Mutating a minibinder against a Rhodospirillaceae carrier domain

The starting design was a helical minibinder of 94 residues that sat with its second and fourth helices against the target, a carrier domain-containing protein from a Rhodospirillaceae bacterium. Every structure and binding effect described here was predicted by computation rather than measured.

Target sequence: MTRDEIDQIIQEVFSDLFDLPPNSITSQTSPDTLLEWDSLAHVQLVASFEEKIGVTISAENQVEMLNVELIGDILHDLKSQNT

Starting design: MTFRELLRRFERQLREFARDHRGHLDRADRRRLHRLVVLVFVEARAILAAAGEPELVDAAIREILDAVEEELPDTDYVRDQVARSRRRVAAAAQ

Backbone model:
């Protein structure tokens, strides 16, 4: 799975959960800039990423998903480890 | 570890957090709180799944949110975050 495919999935998951227009999310989007991104929404986002990408995300990785760029980095790294 | 033990640890962490912040939360404080609450949600789900009781996760989330509201300073940020999370739990039960 390419980084571009991961980034597109991230856009879809955020748009669906927060009812946002397509491609509204930037790499710098974070709980500081998107107030709907509370702690429970965070867990729901992670569950969606696990399902759509087919990875298991440890508690340590989940708490480090502090903005969209970090989410993409973590997901890409995890998917690469399954090789 | 049981959920009761996890909740007691979380309550201690919240009381320590509250002492350190003197009634307001800056951006870094909000980030720390966000991460702390995410971690306890993740751990609670894992504990209940391992105990064969995943159906109790929603009730556990409500207890965690009650602890946040009880132990932290009564600020607009905390009230808004707890209210939003409670609405998410209620919507998921629909």
């Amino acid at each position: 799975m390419t980084r571009d495919e991961i980034d597109q999935i991230i856009q879809e998951v955020f748009s669906d959960l927060f009812d946002l227009p397509p491609n509204s999310i930037t790499s710098q989007t974070s709980p500081d800039t998107l107030l709907e991104w509370d702690s429970l929404a965070h867990v729901q986002l992670v569950a969606s990423f696990e399902e759509k990408i087919g990875v298991t995300i440890s508690a340590e990785n989940q708490v480090e998903m502090l903005n969209v760029e970090l989410i993409g980095d973590i997901l890409h790294d995890l998917k690469s480890q399954n090789t | 570890m049981t959920f009761r033990e996890l909740l007691r640890r979380f309550e201690r962490q919240l009381r320590e957090f509250a002492r350190d912040h003197r009634g307001h939360l800056d951006r870094a404080d909000r980030r720390r709180l966000h991460r702390l609450v995410v971690l306890v949600f993740v751990e609670a789900r894992a504990i209940l799944a391992a105990a064969g009781e995943p159906e109790l996760v929603d009730a556990a989330i409500r207890e965690i949110l009650d602890a946040v509201e009880e132990e932290l300073p009564d600020t607009d940020y905390v009230r808004d975050q707890v209210a939003r999370s409670r609405r998410r739990v209620a919507a998921a039960a629909q």

Binder helix 2 laid His34, Val38 and Phe41 along the target helix carrying Ser39, Leu40, His42 and Val43. Binder helix 4 reached the acidic target loop around Glu36 and Asp38 with Arg84 and Arg88. All mutations were in the binder, each made on the working design, meaning the best so far.

The first design carried p.Arg35Glu + p.Val38Asn. Arg35 had formed a salt bridge with target Glu64, and Val38 had nestled against target Ser39, His42 and Val63. The pair was predicted to be severely damaging, and no reliable complex emerged. Charge repulsion and burial of a polar amide were both plausible causes.

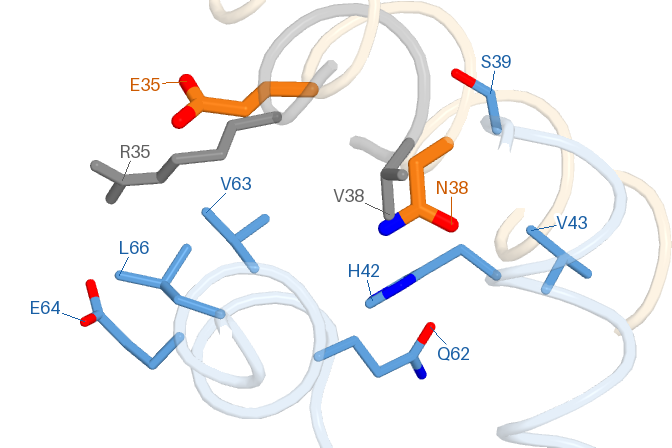
Binder p.Arg35Glu + p.Val38Asn near target Ser39, His42, Val63 and Glu64, with old side chains gray, new ones orange and target residues blue. Dashes in these pictures mark polar contacts in a single prediction; the description keeps to bonds found in a majority of the models.

Next came p.Ile61Val + p.Arg84Glu. Ile61, in helix 3, had grazed target Leu40, while Arg84 had hydrogen-bonded to the backbone of target Leu35 and lain against Glu36 and Asp38. This design was inferior by the score. Val61 met target Leu40, but Glu84 kept only target Asp38, probably an uncomfortable pairing of acids.

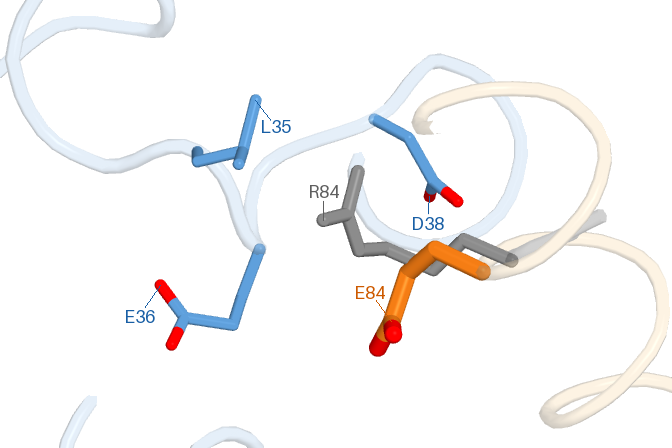
Binder p.Arg84Glu beside target Leu35, Glu36 and Asp38.

In p.Arg31Glu + p.Arg84Gly, the binder exchanged an arginine paired with target Asp32 and the one lying on the acidic loop. The result was superior by the score and became the working design. Glu31 rested on target Leu66, and Gly84 hardly reached the target. Binder Arg27 and Arg30 took over salt bridging to target Asp32, while binder Gln81 met target Asp38. This rearrangement may explain the gain, though neither mutation was tested alone.

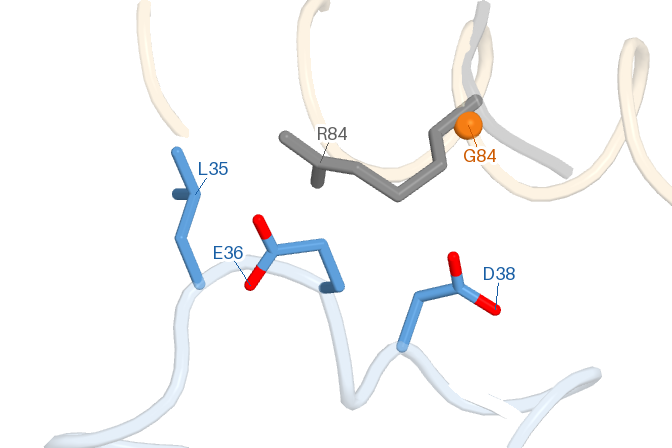
Binder p.Arg84Gly beside target Leu35, Glu36 and Asp38.

The following design, p.Gly84Arg + p.Val89Phe, changed residues that had only brushed target Asp38 and Leu40, respectively. It was expected to hurt. Arg84 regained its hydrogen bond to target Leu35, but binder Gln81 left target Asp38, and Phe89 added no packing. Extra bulk may have kept helix 4 from settling.

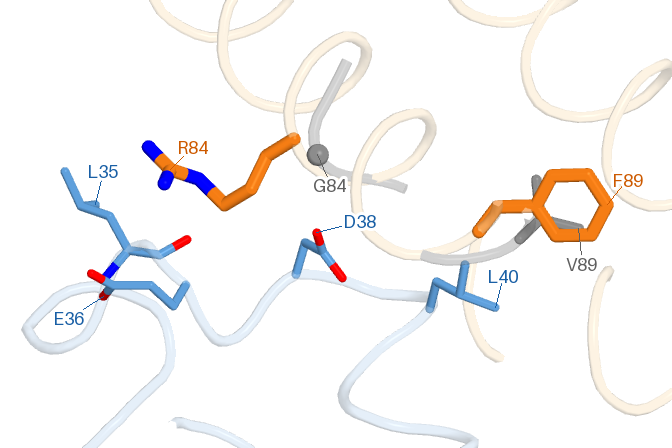
Binder p.Gly84Arg + p.Val89Phe with target Leu35, Glu36, Asp38 and Leu40.

With p.Arg35Lys + p.Val38Asn, the changes fell again on the partner of target Glu64 and the valine against target His42 and Val63. The design was far inferior by the score and could not be placed with confidence. Since lysine preserved the charge, suspicion fell on the asparagine.

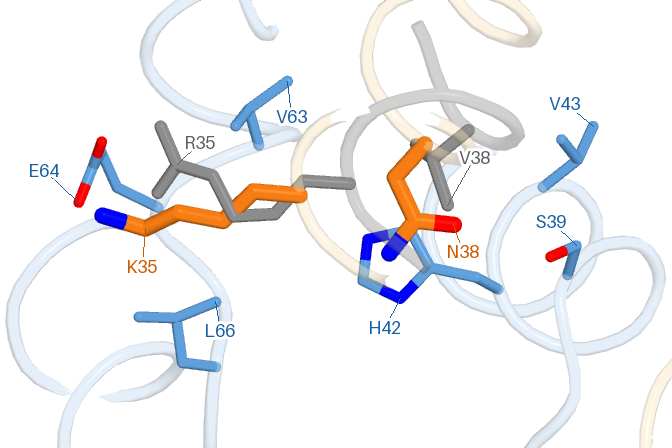
Binder p.Arg35Lys + p.Val38Asn near target Ser39, His42, Val63 and Glu64.

Then came p.Arg35His + p.Arg45Met. Arg35 had engaged target Glu64 and Leu66, whereas Arg45 had merely skimmed target Val43 and Ala47. These mutations were expected to hurt badly, and the binding mode became uncertain. Histidine, short and mostly neutral, probably could not sustain the salt bridge, although losing Arg45 may also have mattered.

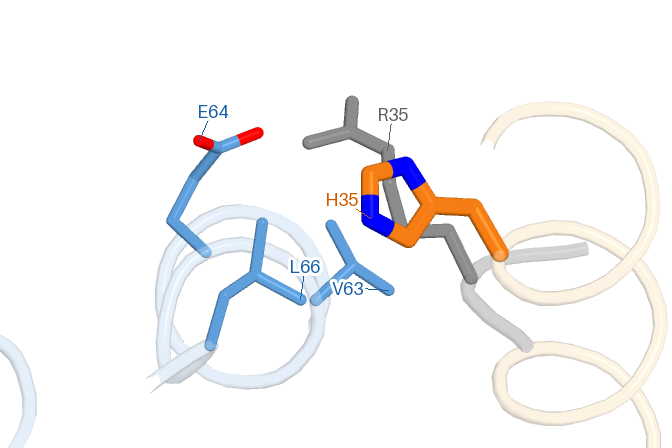
Binder p.Arg35His, overlaid on the earlier design's pose, with target Val63, Glu64 and Leu66.

The pair p.Arg27Phe + p.Glu31Leu replaced a salt-bridge partner of target Asp32 and the glutamate on target Leu66. It was predicted to be damaging. Phe27 still touched target Asp32, Leu31 moved to target Pro31, and binder His34 lost its hydrogen bonding to target Ser39. Hydrophobic contact seemed a poor substitute for these polar interactions.

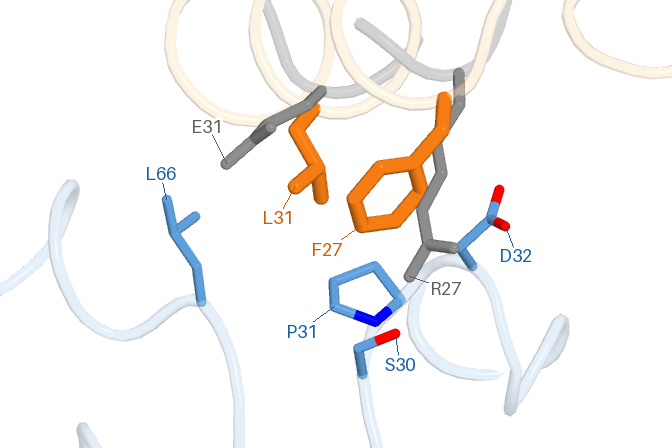
Binder p.Arg27Phe + p.Glu31Leu around target Pro31, Asp32 and Leu66.

In p.Glu31Arg + p.Val42Asn, the outgoing glutamate had touched target Leu66, and the valine target Ala59 and Gln62. By the score this was greatly inferior, with no dependable placement. The starting design had accommodated Arg31, so the polar residue at 42 was the likelier cause.

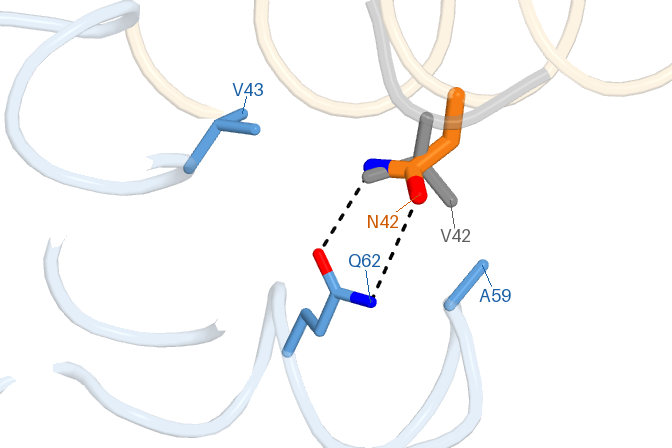
Binder p.Val42Asn near target Val43, Ala59 and Gln62.

Another design, p.Arg35Asn + p.Val38Ala, shortened the side chains that had reached target Glu64 and the target's Ser39, His42 and Val63 patch. Heavy damage was predicted, and no convincing complex formed. Presumably the salt bridge was lost and alanine left the patch underfilled.

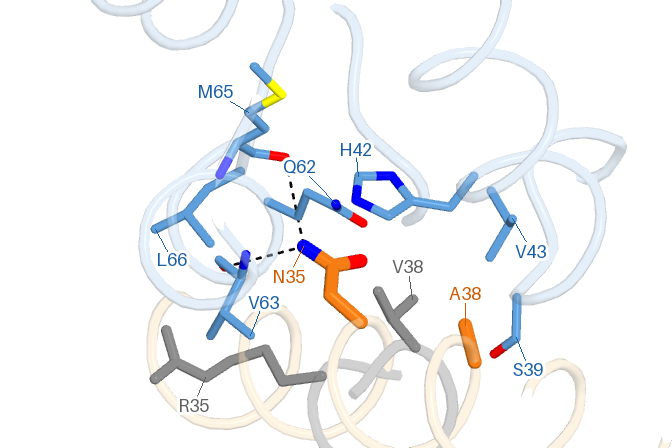
Binder p.Arg35Asn + p.Val38Ala with target Ser39, His42, Val63 and Leu66.

For p.Phe41Leu + p.Asp76Pro, the old ring had covered target Ser39, Leu40 and Val43, while Asp76 had made no lasting contact. The pair was predicted to be tolerated, with essentially no change, and was not kept. Leu41 covered the same residues, suggesting that hydrophobic bulk mattered more there than aromaticity.

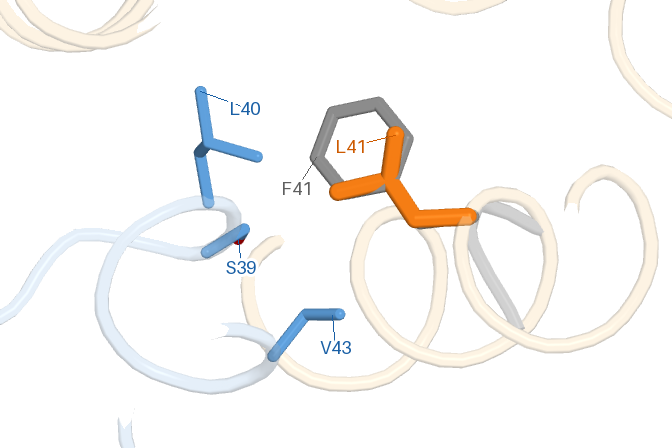
Binder p.Phe41Leu against target Ser39, Leu40 and Val43.

Aromatic rings arrived with p.Arg35Phe + p.Val38Trp, replacing the arginine at target Glu64 and the valine at target His42 and Val63. This was expected to hurt greatly, and the binder found no trustworthy position. Tryptophan was probably too large for the site, and phenylalanine offered no charge.

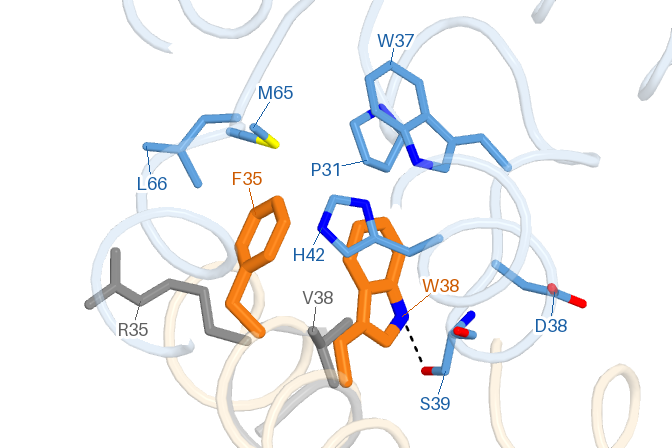
Binder p.Arg35Phe + p.Val38Trp among target Pro31, Trp37, Ser39, His42 and Leu66.

The mutations p.Arg45Ala + p.Val89Asn altered glancing contacts, Arg45 with target Val43 and Ala47, and Val89 with target Leu40. The design came out far inferior by the score, without a reliable interface. Such light contacts did not explain so large a loss.

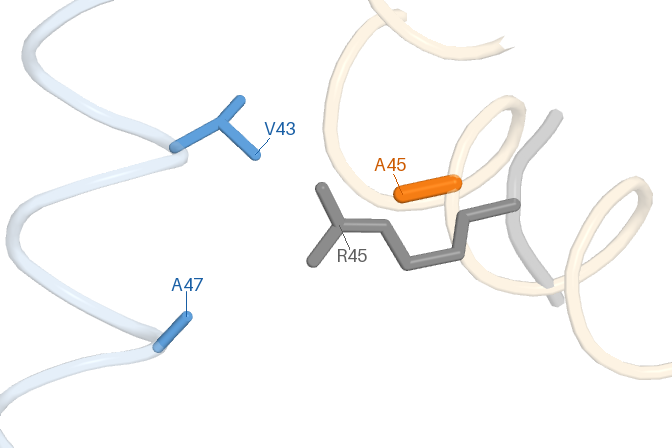
Binder p.Arg45Ala near target Val43 and Ala47.

Next, p.Val38Glu + p.Leu39Phe changed neighbors that had both leaned on target Val63. They were predicted to be very damaging and left the complex unresolved. Burying a carboxylate at 38 was probably costly, and the larger ring may have added crowding.

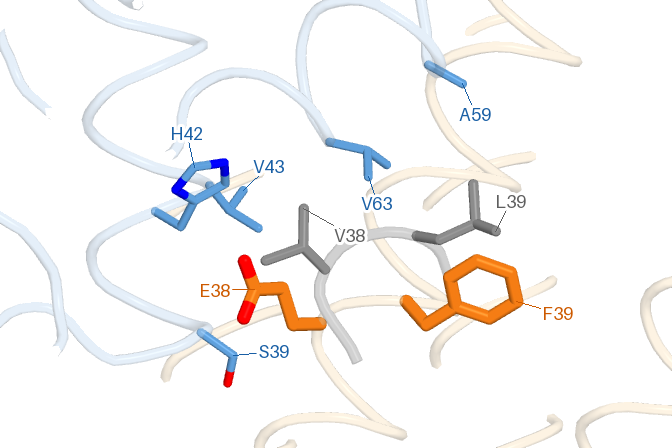
Binder p.Val38Glu + p.Leu39Phe with target Ser39, His42, Ala59 and Val63.

In p.Arg30Tyr + p.Val38Gly, the arginine had paired with target Asp32 and the valine had filled the space by target His42. This design too was expected to hurt severely, and its orientation was uncertain. A lost salt bridge, an empty space and a helix loosened by glycine could all have contributed.

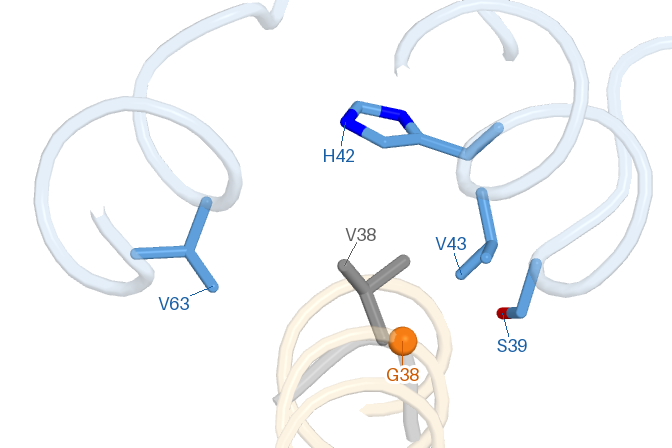
Binder p.Val38Gly, overlaid on the earlier design's pose, with target Ser39, His42, Val43 and Val63.

The design with p.Glu31Tyr + p.His34Asn replaced the glutamate on target Leu66 and a histidine that had touched target Pro31 and Asp38 and hydrogen-bonded to target Ser39 and His42. It was much inferior by the score and gave no credible arrangement. Asparagine probably could not match the ring's combination of packing and hydrogen bonding, though tyrosine may have shared the blame.

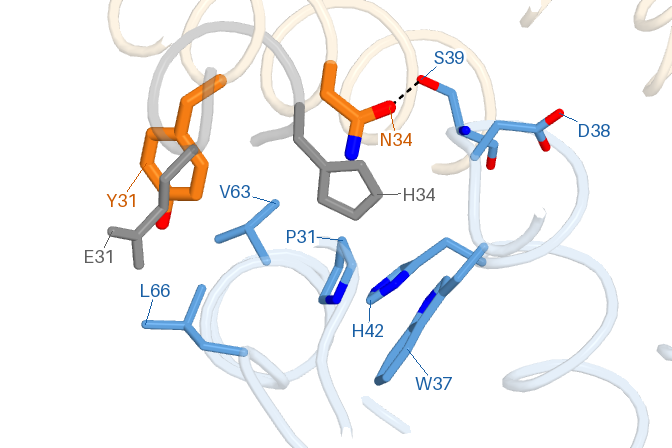
Binder p.Glu31Tyr + p.His34Asn near target Pro31, Ser39, His42 and Leu66.

On helix 4, p.Asp80Arg + p.Val89Asn changed an aspartate with no stable target contact and the valine grazing target Leu40. The pair was predicted to be advantageous and was carried into the working design. Arg80 reached target Leu35 and Asn89 settled on target Leu40. Binder Ser85 gained a hydrogen bond to that leucine's backbone and binder Arg88 met target Gln44, although binder His34 gave up some contact. A more positive helix may have suited the acidic loop. Asn89 being acceptable here also pointed to p.Arg45Ala as the trouble in their earlier pairing.

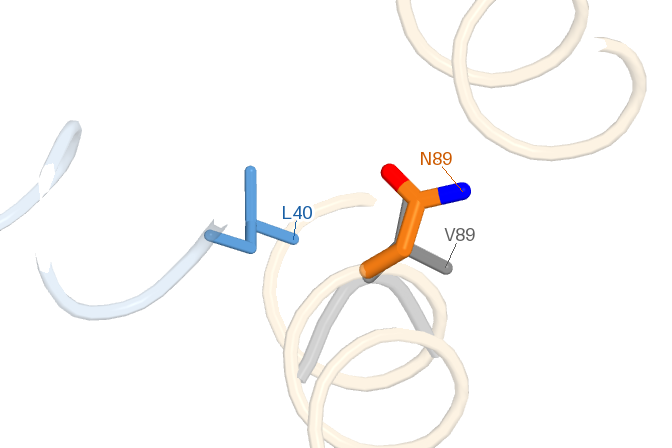
Binder p.Val89Asn beside target Leu40.

With p.Arg35Lys + p.Leu39Met, the outgoing arginine had engaged target Glu64 and Leu66, and the leucine target Val63. The design was about level by the score and was not adopted. Lys35 kept the salt bridge, and Met39 touched target Ala59 and Val63. Conserved chemistry apparently sufficed, which strengthened the earlier case against p.Val38Asn.

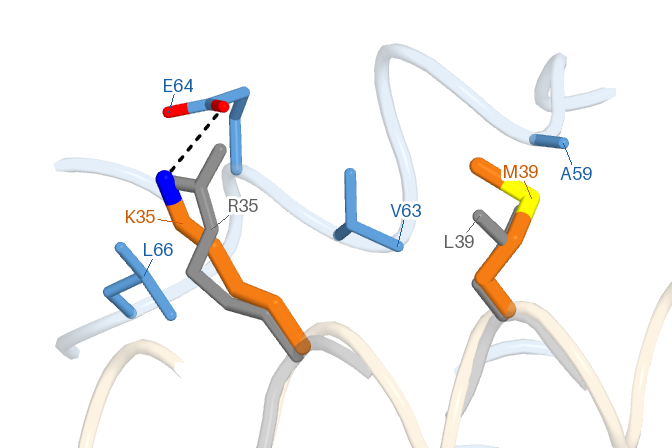
Binder p.Arg35Lys + p.Leu39Met with target Ala59, Val63, Glu64 and Leu66.

The best design overall carried p.Arg31Glu + p.Asp80Arg + p.Arg84Gly + p.Val89Asn. It was far superior to the start by the score, and its interface was predicted with confidence.

Final design: MTFRELLRRFERQLREFARDHRGHLDRADRERLHRLVVLVFVEARAILAAAGEPELVDAAIREILDAVEEELPDTDYVRRQVAGSRRRNAAAAQ

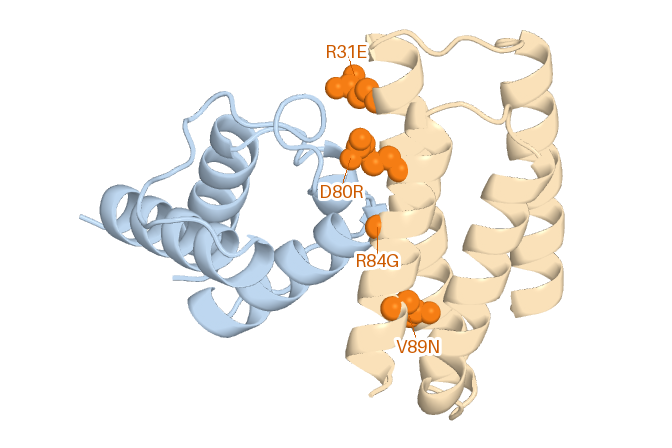
The final complex, with the target pale blue, the binder pale orange and side chains that differ from the start as orange spheres.

The predictions favored a binder anchored by helix 2, with His34 hydrogen-bonding to target Ser39 and His42, compact hydrophobic valines at 38 and 42, and a long cation at 35 for target Glu64. Binder position 39 accepted leucine or methionine, and 41 phenylalanine or leucine. Arginines near target Asp32 seemed worth keeping, as did binder Arg45 despite its modest contacts. On helix 4, the favored combination was Arg80, Gly84 and Asn89, with Ser85 and Arg88 holding target Asp38. Because mutations came in pairs, these individual preferences remained inferences. The predictions argued against an acid at binder position 84, against losing His34 or the positive charge at 35, and most consistently against making Val38 smaller, much larger, polar or charged.